Student: What surface does this minibinder cover on its target, a putative beta-lactamase-inhibitor-like PepSY-like domain-containing protein from Alistipes?

Target: MKQTMIRLLALALFAGATACSDDDAITPPDAVRHTFTGMFPRAVDVEWERRASYLVAEFDDAGSDTEAWFDNAGKWYMTETESHYTALPEAVRTAFETGDYASWRIDDVERILHHVRGTLHALDVERGAQEYELYYTDDGTLWQAVPDIDGLRDELLP

Starting binder: QYFTRAEFERDAERFIDYMESLGVSEEELAAKAADFAKTYPKNRARKARRKYRRAKRRGEPPPQ

Predicted structure:
Amino acid sequence: MKQTMIRLLALALFAGATACSDDDAITPPDAVRHTFTGMFPRAVDVEWERRASYLVAEFDDAGSDTEAWFDNAGKWYMTETESHYTALPEAVRTAFETGDYASWRIDDVERILHHVRGTLHALDVERGAQEYELYYTDDGTLWQAVPDIDGLRDELLP
Amino acid sequence: QYFTRAEFERDAERFIDYMESLGVSEEELAAKAADFAKTYPKNRARKARRKYRRAKRRGEPPPQ
């Protein structure tokens, strides 16, 4: 069942049967653009993309690679910002260094502002063929560990 | 294309295993796997673009 399903999906994908692309650049509605400009007045190199029901801005914010997520009405949902290990709160660094992933290599660090969950810190870690995205709260609680699958949308929104 | 069929099949298997670990029913799983496959090319391309942007800002060699 599983292997047959995977092979059928691959056949459809590589035969072009699912070739429907909507990854063209978009122009956000005025409400979205107004909220965005107010939140990120220093943004440069802004590109907009639709991801499911969300409008996502990809941009440079004062030298950091940043993504911000909105709905069509201009409501903000989440910001993901490129970060680095030494910028993590001490509690998060301590939790990582004393936890189960302490020996794993850190590939990437992101700071996330989420409209429901507040601040999250994401560590992309690997050991051999195993890869995970680790989400910590500011106080160092490991909230979630998710397999880091290259084709999976790395997303905290429904 | 930013990926091979073998890469897709490995990632799809990992995705299905993950969904099963979360208790997703067999019926719901087929729908989730189909959506994964439908969005996979765009998601692979997005991750590749992000890696290139960040490597460029850091002055690092571009990822392979």

Tutor: Its two helices cover the target's largely hydrophobic N-terminal helix, a stretch near the C-terminus and an acidic sheet. All structures here are model-generated, and effects on binding are predicted from them rather than measured. Each candidate is compared with the template, the best design so far.

Student: What does Y18L+A37M do?

Tutor: It comes out level in the prediction. On binder helix 1, L18 keeps target P147 and trades V146 for I149. On helix 2, the longer M37 reaches target A12 and L13 as well as L9, without net benefit.

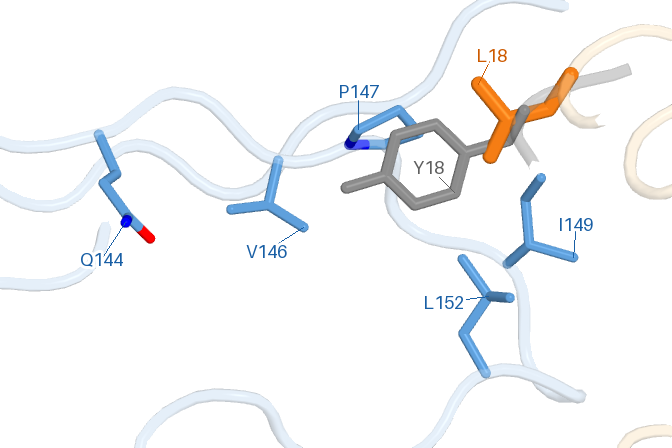
Y18L near target V146, P147 and I149, with the old side chain gray, the new one orange and target residues blue. The close-ups each come from a single predicted structure, whose polar contacts are dashed; the text counts only contacts that most of the models share.

Student: And Y40R+K47N, on helix 2?

Tutor: That comes out behind. R40 loses the tyrosine's packing on target G151. Neutral N47 hydrogen-bonds to target D150 but gives up the salt bridge to D148. Either loss could be responsible.

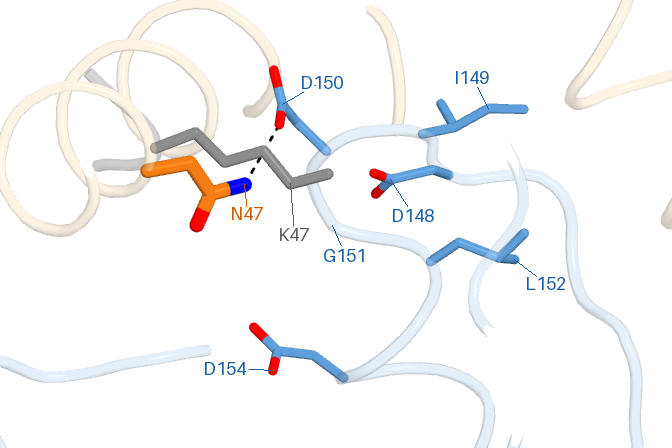
K47N beside target D148, I149 and D150.

Student: What about Y40M+R50M+R53Y?

Tutor: The prediction puts it behind. M40 still packs on target G151, but the arginine substitutions, also on helix 2, remove salt bridges to target E110, E58, D65 and E67. Uncharged side chains probably suit this acidic sheet poorly.

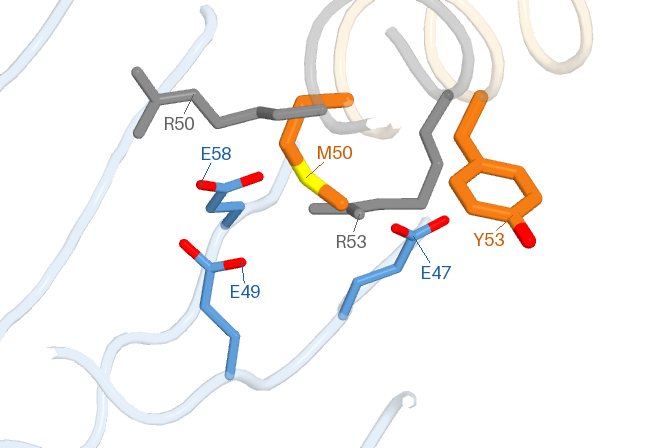
R50M+R53Y near target E47, E49 and E58, with the old binder laid onto the new pose.

Student: How does A30M fare?

Tutor: About even. On helix 2, methionine packs against target M5, which alanine only grazed. Binder I16 and A33 lose that same residue, so the changes may cancel.

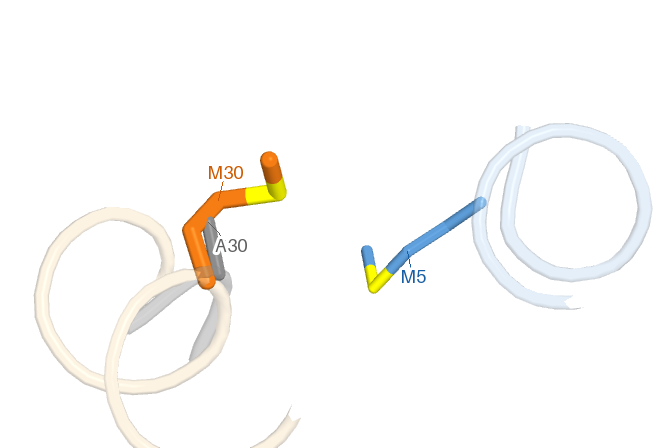
A30M beside target M5.

Student: And K56E?

Tutor: It makes no real difference to the prediction. Neither side chain at this helix 2 position keeps contact with the target, which may explain why reversing the charge is tolerated.

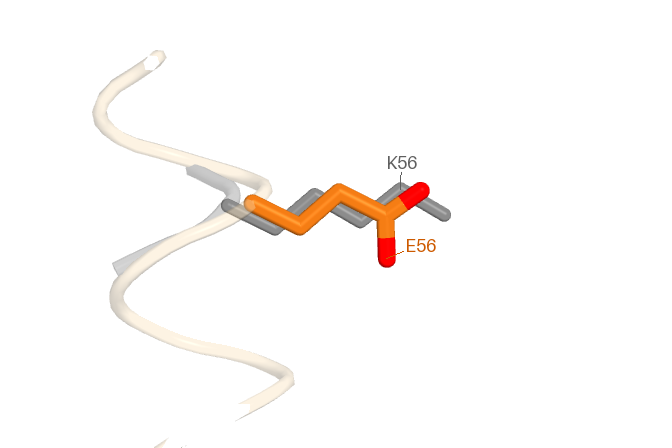
K56E, with no target residue close enough to draw.

Student: What happens with E9M+R53Q+R58A?

Tutor: It falls behind. M9, on helix 1, packs on target I6 and A10 just as glutamate did. Q53 and A58 let go of the sheet, losing salt bridges to target E58, D65, E67, E82 and D108, the likelier cost.

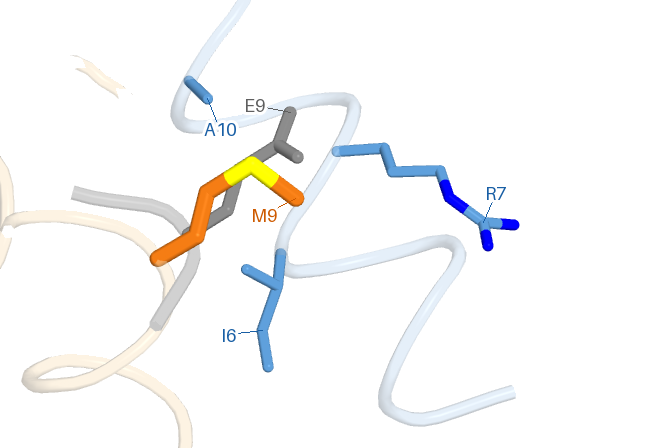
E9M near target I6, R7 and A10.

Student: And R5W+D11T+P41R?

Tutor: Far behind, with no reliable placement of the binder. In the template, R5 and D11 on helix 1 touch target A10, F14 and I149, while P41 on helix 2 rests on L13. Without trustworthy new contacts, the cause stays open.

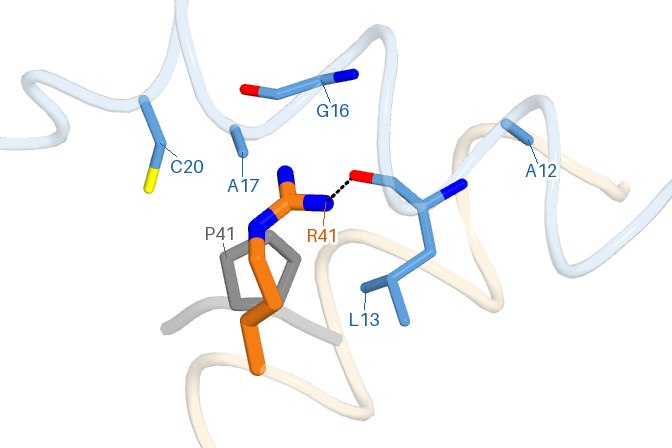
P41R near target L13, G16 and A17.

Student: What of K42Y+N43K+R58Y, along helix 2?

Tutor: This candidate comes out far behind. Y42 moves from target E49 and R50 to R51. K43 exchanges a hydrogen bond to target G151's backbone for salt bridges with E133 and D148, while Y58 loses those with E82 and D108. New bonds evidently need not outweigh lost ones.

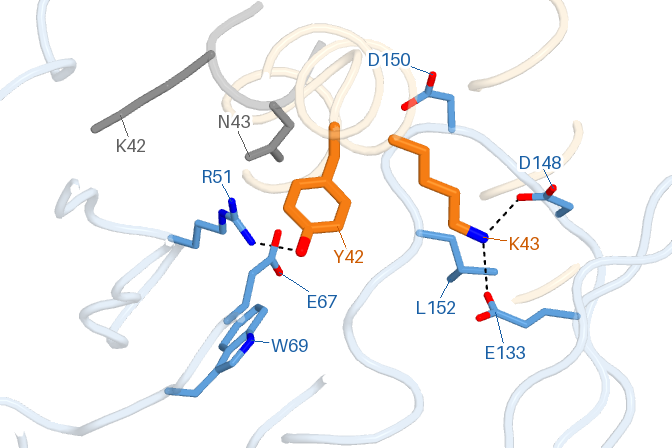
K42Y+N43K near target R51, E133, D148 and D150, with the old binder laid onto the new pose.

Student: How about A12L+Y18F+A30M?

Tutor: It comes out ahead in the prediction and becomes the template. The binder shifts: L12, on helix 1, packs on target R7 and A10 instead of I6. F18 keeps target V146 and trades P147 for L152, and M30 lies against I6 and L9. More hydrophobic side chains plausibly fit these nonpolar patches, though A30M alone was level and no single substitution can be credited.

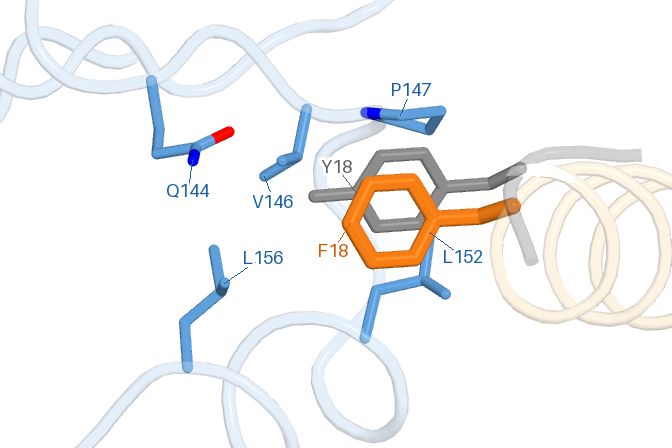
Y18F near target V146, P147 and L152.

Student: What does M30Q+A34Q do on that template?

Tutor: It finishes level. The binder shifts again, with Q30 on target M5 instead of I6 and L9, and Q34, also on helix 2, brushing L9 instead of L13. Methionine seems dispensable at position 30.

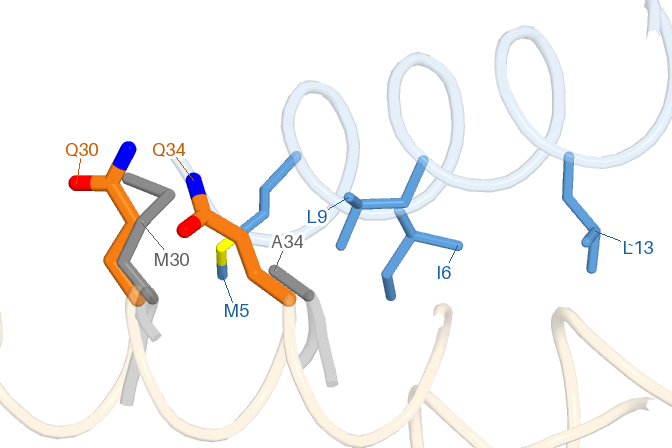
M30Q+A34Q near target M5, I6, L9 and L13.

Student: And R50H?

Tutor: That lands behind. In this template, binder R50 has no salt bridge and sits near target R153, a like charge; histidine merely skims E67. Those contacts don't explain the drop, though binder F15, M19 and K32 also lose contacts with target G151 or E155.

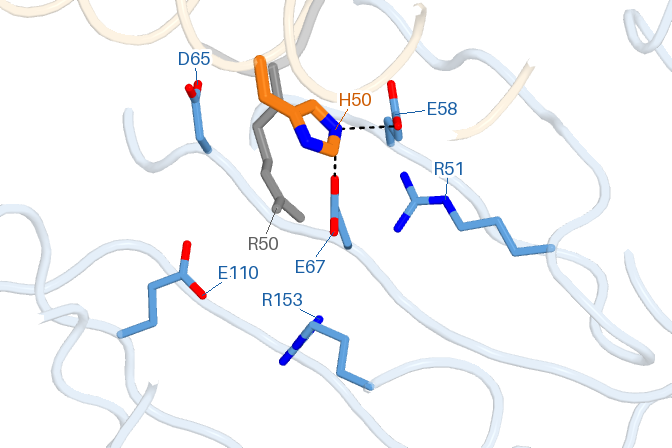
R50H near target E58, E67 and R153.

Student: What about K32L+N43D+R46L, all on helix 2?

Tutor: The prediction puts it far behind and finds no dependable pose. In the template, K32 and R46 pair with target E155 and E49, and N43 touches D150. Removing two positive charges and adding a negative one probably clashes with this acidic surface.

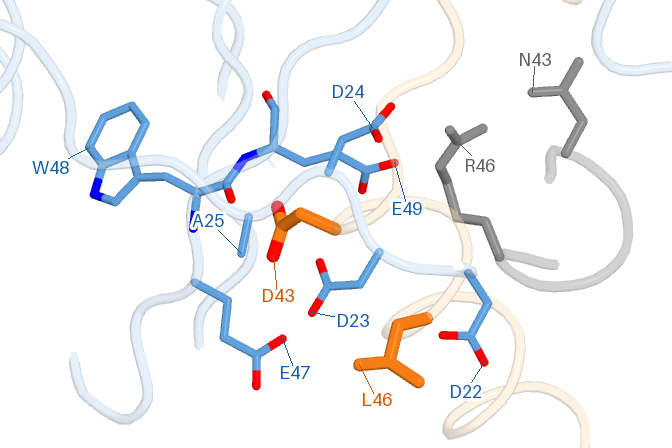
N43D+R46L near target D22, D24 and E49, with the variant laid onto the earlier design's pose.

Student: And D17P+R50E?

Tutor: It comes out far behind. P17 loses a faint contact with target Q3, and proline may distort helix 1. E50 replaces the arginine near target R153 with an acid near E58 and E67, where repulsion is likely.

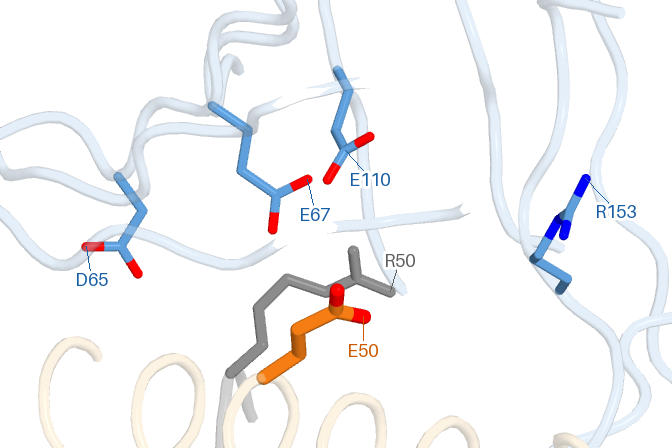
R50E near target D65, E67, E110 and R153.

Student: How does A37V+R46W fare?

Tutor: Behind the template. The binder shifts, and V37 touches target L9 and L13 where alanine touched A10, L13 and F14. W46 still packs on target R51, but its salt bridge to E49 becomes a hydrogen bond. Either added bulk or lost charge could matter.

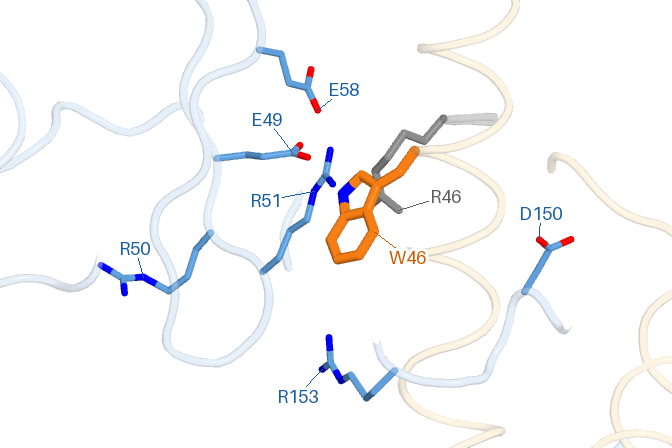
R46W near target E49 and R51.

Student: What about K47R+R57H?

Tutor: That comes out ahead and is carried forward. R47 keeps lysine's bonds to target D148 and adds a salt bridge to E131, which arginine's broad charged tip can span. At the end of helix 2, H57 exchanges target D60 and G63 for a hydrogen bond to E82. Binder R50 also gains a salt bridge to target D150. The two substitutions' shares cannot be separated.

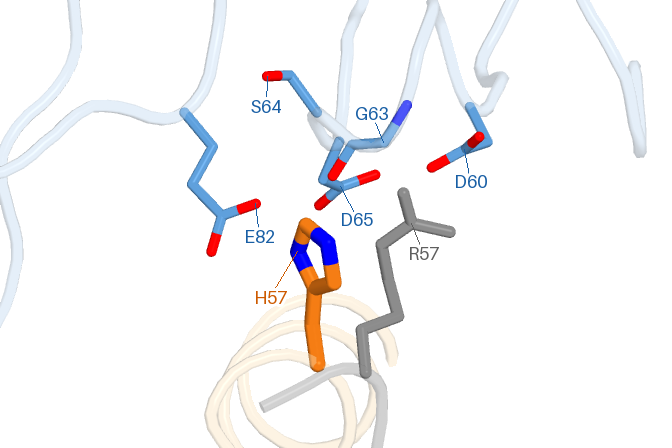
R57H near target D60, G63 and E82.

Student: And R14H?

Tutor: It moves ahead in the prediction and becomes the template. On helix 1, histidine packs on target P147 and I149, just as arginine did. A compact, mostly neutral ring may suit that nonpolar spot, but the contacts don't establish why.

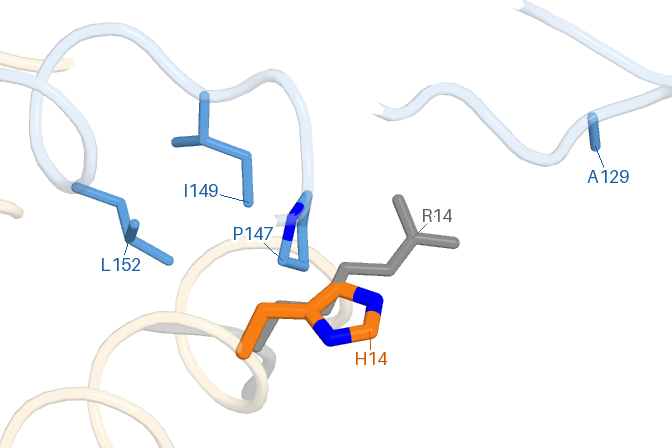
R14H beside target P147 and I149.

Student: Which design is best overall?

Tutor: The one carrying A12L+R14H+Y18F+A30M+K47R+R57H. It comes out far ahead of the start in predicted binding, with a confidently modelled interface.

Final binder: QYFTRAEFERDLEHFIDFMESLGVSEEELMAKAADFAKTYPKNRARRARRKYRRAKHRGEPPPQ

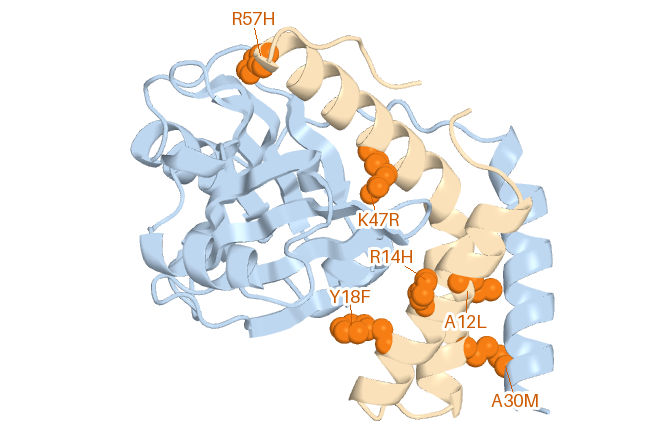
The whole final complex, target pale blue and binder pale orange, with side chains that differ from the start as orange spheres.

Student: So what does this target want from a binder?

Tutor: The predictions favor hydrophobic side chains on its N-terminal helix: binder F3, F8, L12 and A37 cover target A10, L11, L13 and F14, while position 30 is permissive. Near the target's C-terminus they favor rings, with binder H14 on P147 and I149, and F15 and F18 on L152.

Along helix 2 they favor positive charge: binder R46, R47, R50, R53, R54 and R58 pair with target E49, E131, D148, D150, D65, E110 and D108. Position 57 accepts a hydrogen-bonding histidine.

Avoid replacing R50 or putting acids opposite the target's own. Candidates replacing binder Y40, N43, R46, R53 or R58 also all come out behind, although always with other substitutions alongside.